# Editing a minibinder against a Nitratireductor DUF3168 protein

A tryptophan sits at the start of an acidic loop in the target, a DUF3168 domain-containing protein from Nitratireductor. Together with neighbouring strands and the end of a helix, it forms the site for a 92-residue minibinder.

Target sequence: MLAAAFELQKAVFGTLAADTGLTGALGGEKLYDLAPARTAYPYVTFGPTSTHDWSTDTEQGSEHFFTINVWANGKGRREALQLMDRIDQALMTSPFSVAGHQLVNLRREGSEIHFDEDLIAYHGLIRFRAVIEPV

Starting binder: GAEEARVAFRVQVDVPDGTELDVDLELVDLKGNTVKAKAKASKVKDGRVRLTADVAKSKISAPFRVKADIKSADDGKPVPSEPPDSNLRNVN

Folding the sequences together gives this model.
């Protein structure tokens, strides 16, 4: 389960970084686990992940939830929504593999967008669920 | 085997342990190619089932979406699953 979670995070990172529509819209490869101080909007951060056993009768498996966060302050909520849509498309329409594992479910679970009054920016987030098996 | 890919999809069903299921999978790729395949179901335990089918690689390309059509083998009644589909999948 922990190895699968690490490889999934690497695969998601790599897929988003390789999407030129997304990196173009961000103005660079502005994808962070922990964003540097004073990072200019827009940018993307990984939210928390959680991992749970999802074995069937005889087949080992794990369930993974992860969140991708968008931070943007351009022109109302439009820039954040466009980035969220691009992230969703990149993960749902690009082939990627999780090293040493098989990805058997991938699904967008939901999304939210809020204006953060302290940051004077929109915070968008997309939640995903994956189910992974060892090979 | 080298000309086939194994597709797996895991679902929760609300039926007793040991319930026998008839399962079909429908796969649709980004080009609109559609493949329907009879699937094997793992033994239902605590409502969890692993569905598998072998599909010809020539008929579908990654990424694709998979949807399950599940029925009780005893009476043919539909058995809803959660999730009902996987949005898209990678196959390597």
């Amino acid at each position: 389960m922990l190895a699968a979670a690490f490889e999934l995070q690497k695969a998601v990172f790599g897929t988003l970084a390789a999407d030129t529509g997304l990196t173009g819209a961000l103005g660079g490869e502005k994808l962070y686990d922990l964003a540097p101080a004073r990072t200019a909007y827009p940018y993307v951060t990984f939210g928390p992940t959680s991992t749970h056993d999802w074995s069937t009768d005889t087949e080992q498996g794990s369930e993974h939830f992860f969140t991708i966060n968008v931070w943007a302050n351009g022109k109302g909520r439009r820039e954040a929504l466009q980035l969220m849509d691009r992230i969703d498309q990149a993960l749902m329409t690009s082939p990627f593999s999780v090293a040493g594992h098989q990805l058997v479910n991938l699904r967008r679970e939901g999304s939210e967008i809020h204006f953060d009054e302290d940051l004077i920016a929109y915070h968008g987030l997309i939640r995903f669920r994956a189910v992974i098996e060892p090979v | 085997g080298a000309e086939e890919a194994r597709v797996a999809f895991r679902v929760q069903v609300d039926v007793p342990d040991g319930t026998e299921l008839d399962v079909d999978l429908e796969l649709v790729d980004l080009k609109g190619n559609t493949v329907k395949a009879k699937a094997k179901a793992s033994k239902v335990k605590d409502g969890r089932v692993r569905l598998t089918a072998d599909v010809a690689k020539s008929k579908i390309s990654a990424p694709f979406r998979v949807k399950a059509d599940i029925k009780s083998a005893d009476d043919g009644k539909p058995v809803p699953s959660e999730p009902p589909d996987s949005n898209l999948r990678n196959v390597n």

Every structure and every effect on binding here comes from computation, not experiment. Each candidate is made from the template, the best design so far, and compared with it. Edits always refer to the binder.

## R6Y/Q12L/S86N

The R6Y/Q12L/S86N variant is predicted to bind more weakly than the template. In the binder's first strand, position 6 only grazes target Q102 either way, while L12 gains packing against the target's tryptophan, W54. In the sixth strand, S86 hydrogen-bonds to the backbone of target L106, but asparagine makes no lasting contact. That loss may contribute, though no edit is isolated.

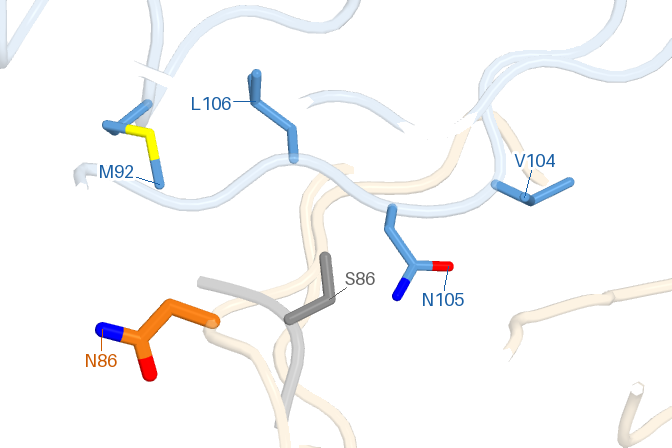
S86N near target M92 and V104 to L106, with the old side chain gray, the new one orange and target residues blue. Throughout, dashed lines are the polar contacts of just the one model drawn; only those that persist from model to model count as bonds in the text.

## F9Q/S42T/D85H

Weaker binding is computed for F9Q/S42T/D85H. Binder F9 rests on target N105, which glutamine hardly reaches, and loop position 42 stays peripheral. Binder D85 forms a salt bridge and a backbone hydrogen bond with target R107. Histidine lacks the negative charge and keeps neither, so either position 9 or 85 could explain the decline.

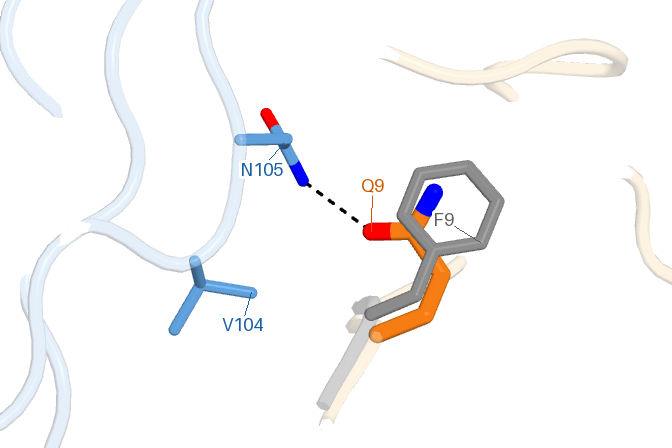
F9Q beside target V104 and N105.

## R48Q

R48Q leaves a much weaker binder in the prediction. In the template's fourth strand, R48 lies against target W54 and hydrogen-bonds to the backbone of target D53. The variant has no reliable placement, suggesting that the shorter, neutral glutamine cannot replace arginine between an aromatic ring and an acid.

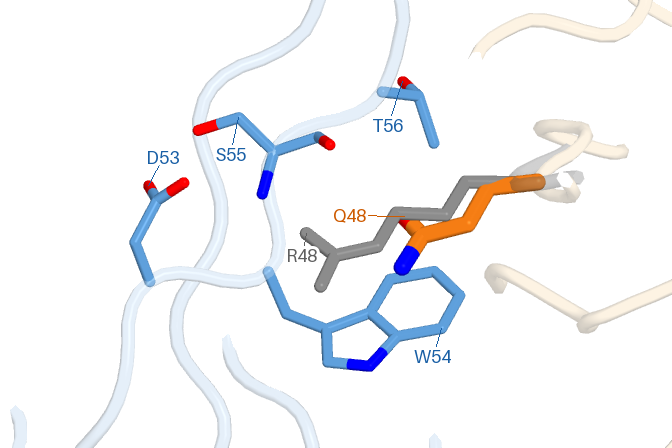
R48Q laid onto the template's pose, with target D53 to T56.

## K43R/V49T/P63Y

The K43R/V49T/P63Y variant and the template are expected to bind about equally. Binder R43 turns simple contact with target D57 into a salt bridge, Y63 spreads from target T93 onto S94 and P95, and position 49 remains marginal. Packing by binder R50, N87 and L88 diminishes, perhaps offsetting these gains. The template stays.

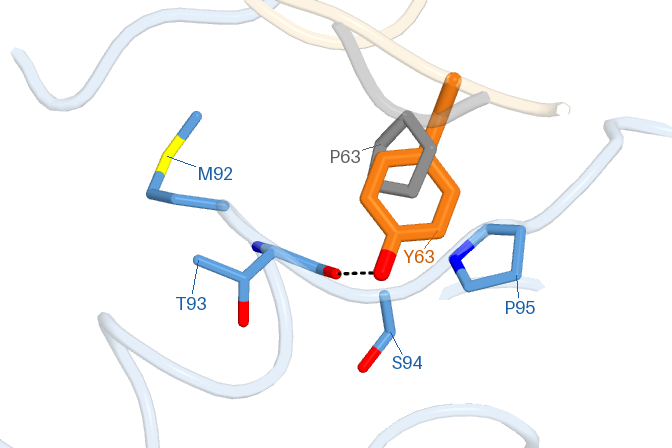
P63Y beside target M92 to P95.

## R10Y

The calculation gives weaker binding for R10Y. From the first strand, binder R10 hydrogen-bonds to the backbone of target W54, E59 and Q60 and forms a salt bridge with target E133. Tyrosine packs broadly and hydrogen-bonds to E133, but gives up the charge and the bonds to the loop. In this template, the ring apparently does not compensate.

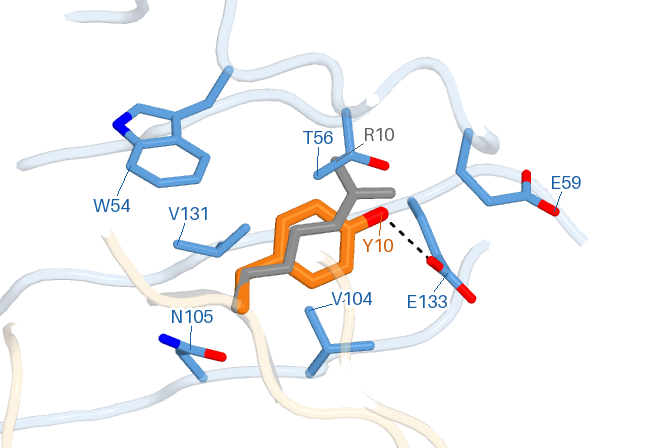
R10Y among target W54, T56, E59, V104, N105, V131 and E133.

## R10K

R10K makes the binder stronger in the prediction. Lysine keeps the salt bridge to target E133 and the backbone bonds to target W54, E59 and N105. It loses target Q60 and V131 but gains packing on T56. Its compact ammonium group may fit the loop more comfortably, although the contacts do not clearly explain the gain. This candidate becomes the template.

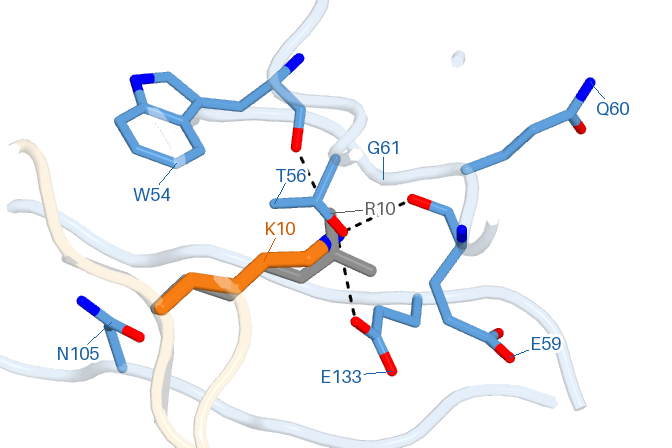
R10K among target W54, T56, E59 to G61, N105 and E133.

## A8M/R89H/N90R

Against the new template, A8M/R89H/N90R is predicted to bind much more weakly. Binder R89, in the loop after the sixth strand, now hydrogen-bonds to the backbone of target L91, M92 and S94 and packs against residues including F96, L103 and L106. Histidine holds none of these, making it the likeliest cause. Binder position 8 also shifts from target V104 to Q102, while position 90 makes only glancing contact.

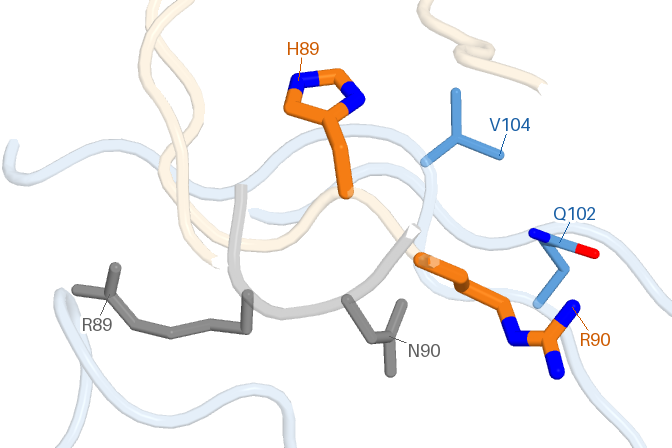
R89H and N90R near target Q102 and V104, with the old binder laid onto the new pose.

## F9M/Q12L/R48K

Binding is computed to weaken with F9M/Q12L/R48K. Binder M9 largely lets go of target N105, while L12 packs on target W54, as Q12 does in this template. Binder K48 keeps arginine's contacts with W54 and the D53 backbone but loses the template's salt bridge to target D53. The changes at 9 and 48 are both plausible costs.

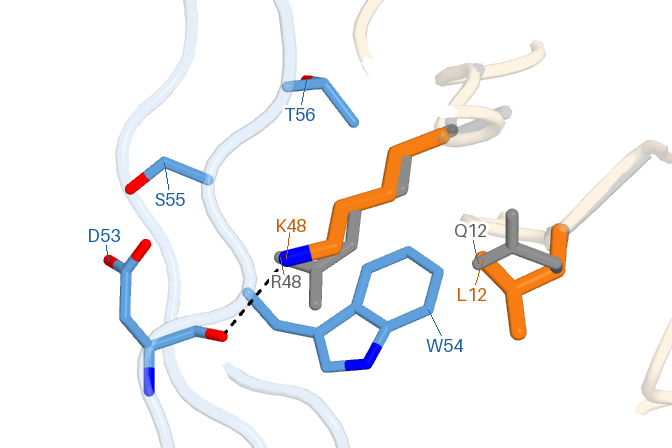
R48K and Q12L beside target D53 to T56.

## R50L/D85I/R89L

R50L/D85I/R89L yields a far weaker predicted binder, with no dependable pose. Hydrophobic side chains cannot reproduce the salt bridges from binder R50 to target E133 and from binder D85 to target R107, or the hydrogen bonds of binder R89. Which loss matters most is unresolved.

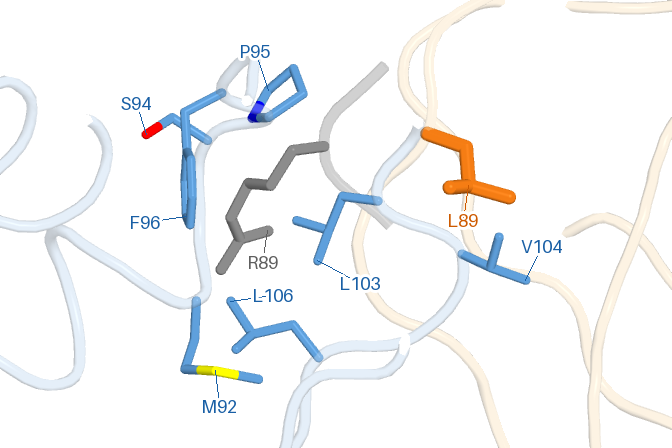
R89L near target M92, S94 to F96, L103, V104 and L106.

## R65K

The R65K variant is expected to bind about as well as the template. Neither side chain at this fifth-strand position makes steady contact with the target, and the charge is conserved, so little change is unsurprising. The edit is not kept.

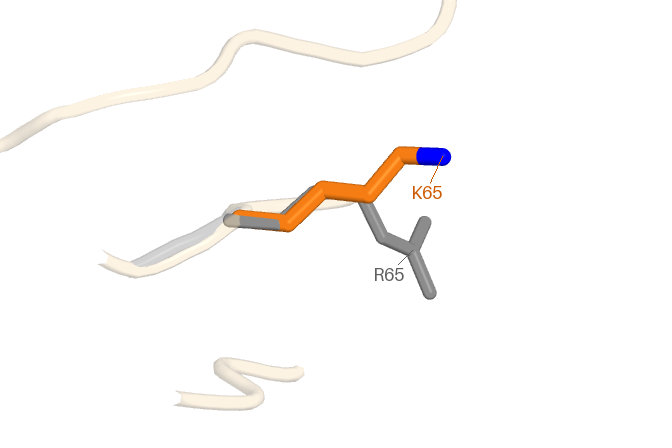
R65K, with no target residue close enough to draw.

## V28T/L88Q/R89Q

Tighter binding is computed for V28T/L88Q/R89Q. Binder position 28 stays out of contact, while Q88 replaces leucine's packing on target V104 with a hydrogen bond to its backbone. Binder Q89 reaches less widely than arginine, but keeps the bond to target L91 and the packing on F96, L103 and L106, and adds a backbone-to-backbone bond with F96. Amides can both donate and accept hydrogen bonds, which may suit this exposed backbone. The edits share the credit, and all enter the template.

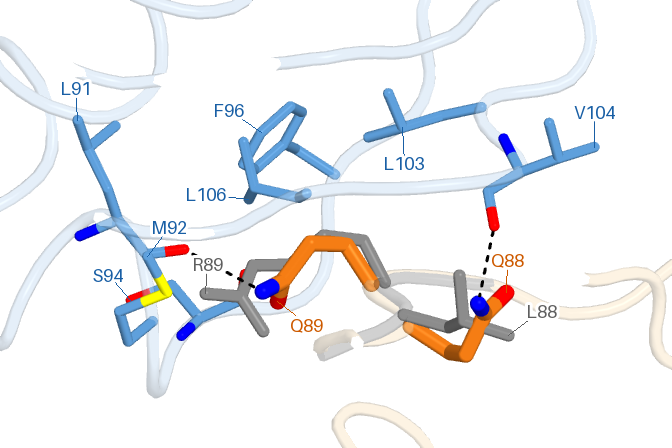
R89Q and L88Q beside target L91, M92, S94, F96, L103, V104 and L106.

## R48W/Q88K/Q89I

R48W/Q88K/Q89I leaves the binder far weaker in the model, without a trustworthy pose. It removes both amides facing the backbone of target V104 and L91, along with the arginine that pairs with target D53. Any of these could be responsible.

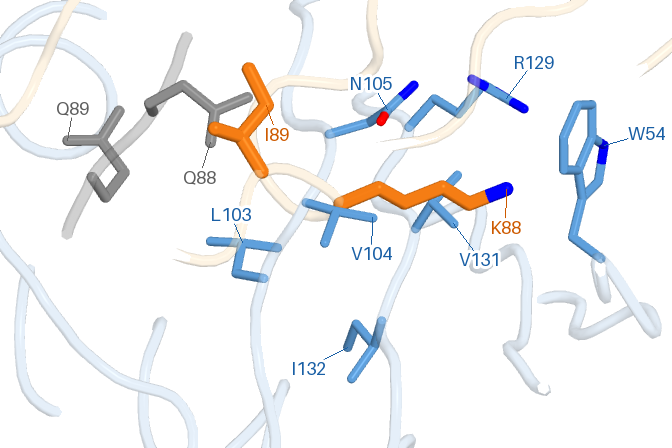
Q89I and Q88K laid onto the template's pose, with target W54, L103 to N105, R129, V131 and I132.

## Q12W

Compared with the template, Q12W is predicted to bind much more weakly. Binder Q12 packs on target W54, and the variant cannot be placed with confidence. Leucine makes that contact in earlier candidates, so tryptophan's bulk is a likelier problem than its hydrophobicity.

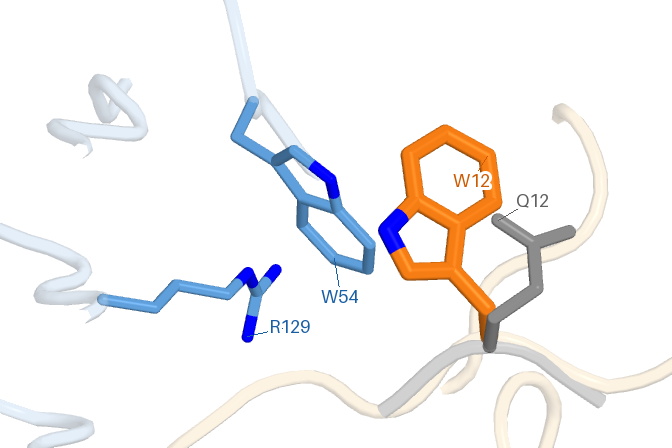
Q12W laid onto the template's pose, with target W54 and R129.

## R48Y

The computed result for R48Y is much weaker binding, again with no reliable pose. A ring could in principle stack on target W54, but cannot form a salt bridge with target D53. Together with R48Q, this suggests that the position needs a long, positive side chain.

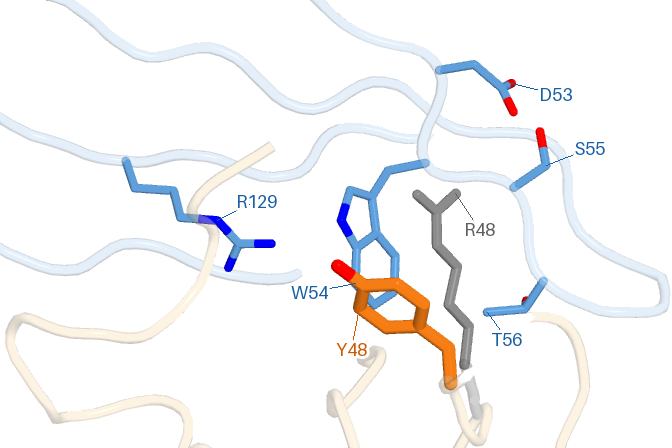
R48Y laid onto the template's pose, with target D53 to T56 and R129.

## L30I/P63M/S86A

L30I/P63M/S86A gives a much weaker predicted binder. The loop edits preserve their contacts, with binder I30 on target T93 and M63 on target T93 to P95. Binder A86, lacking a hydroxyl, loses the bond to the target L106 backbone and the packing on N105, and binder Q89 loses its hold on target L91 and L106. S86A is the main suspect, though it is not isolated.

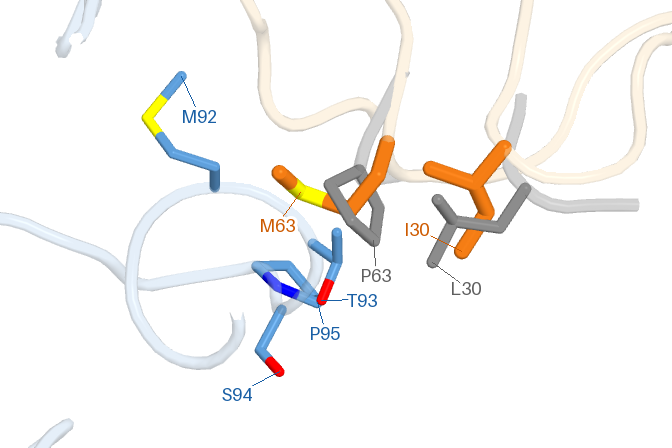
P63M and L30I beside target M92 to P95.

## K10Y

The K10Y variant and the template come out about level in predicted binding. Tyrosine again gives up the bonds to the target loop and trades the E133 salt bridge for a hydrogen bond, while adding packing on target G61 and V131. Since R10Y lost ground with similar contacts, the exchange seems to depend on the surrounding design. Lysine stays.

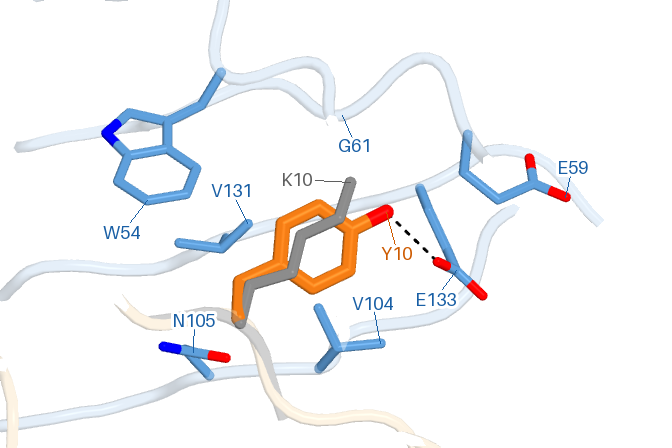
K10Y among target W54, E59, G61, V104, N105, V131 and E133.

## P83H

Essentially unaltered binding is computed for P83H. This binder loop position exchanges packing on target R107 for packing on target R129, apparently an even trade. The template keeps proline.

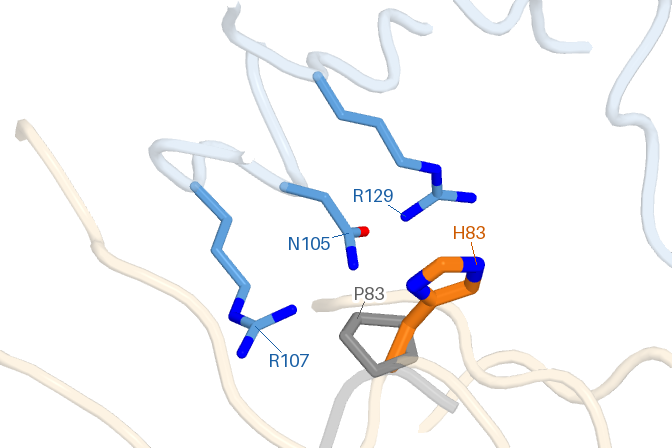
P83H near target N105, R107 and R129.

## R50Q

R50Q weakens the binder in the prediction. In the fourth strand, glutamine still packs on target T56 and E59 and hydrogen-bonds to T56 and E133, but the E133 salt bridge is gone. Binder K10 also loses its bond to target W54. Binder R6 moves in to pair with target E59 and E133, seemingly without replacing the charge at position 50.

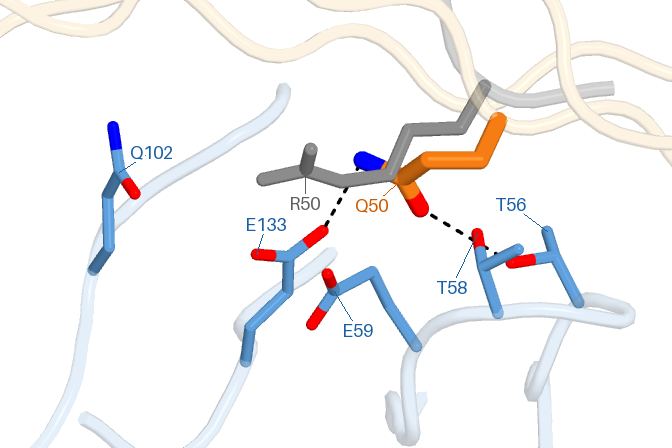
R50Q among target T56, T58, E59, Q102 and E133.

## S86I

The S86I variant is expected to bind more weakly than the template. Isoleucine still packs on target N105 but cannot hydrogen-bond to the L106 backbone, and binder N87 loses its bond to target M92. Asparagine and alanine also lose the L106 bond, which points to a need for serine's small hydroxyl side chain.

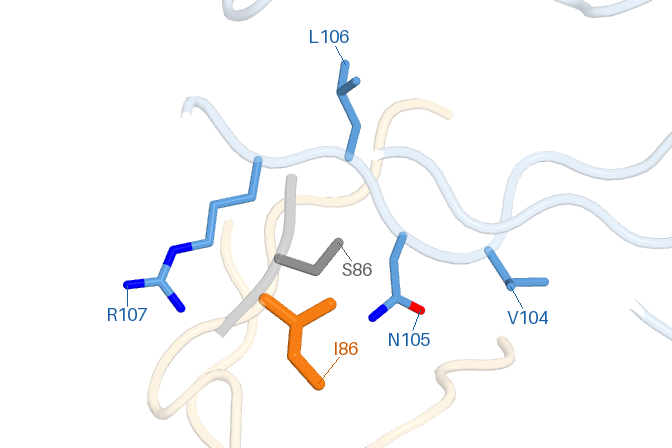
S86I beside target V104 to R107.

## The resulting design

The best design carries R10K/V28T/L88Q/R89Q. Its modelled interface is confident, and it is predicted to bind far better than the starting binder.

Final binder: GAEEARVAFKVQVDVPDGTELDVDLELTDLKGNTVKAKAKASKVKDGRVRLTADVAKSKISAPFRVKADIKSADDGKPVPSEPPDSNQQNVN

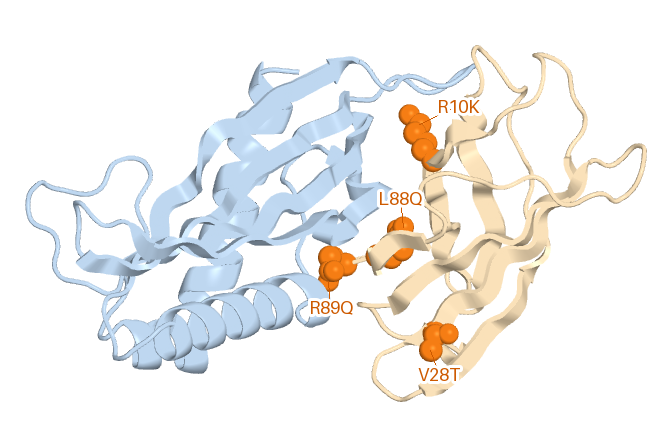
The final complex, with the target pale blue, the binder pale orange and the changed side chains as orange spheres.

## What this target wants

Around target D53, W54 and E133, the predictions favor long, positive side chains: arginine at binder positions 48 and 50, and lysine at 10, although tyrosine matches it in the final template. Neutral replacements at 48 are especially costly, as is tryptophan at 12.

Along the target's V104 to R107 strand and the neighbouring helix end, they favor polar side chains that bond to exposed backbone: serine at binder position 86 and, judged only in combination, glutamines at 88 and 89. Binder F9 against target N105 and binder D85 against target R107 also look worth keeping, on evidence from combined edits. Binder positions 65 and 83 tolerate the changes tried. The main thing to avoid is giving up a salt bridge or a hydrogen bond to the target's backbone for hydrophobic bulk, an exchange that never improves predicted binding here.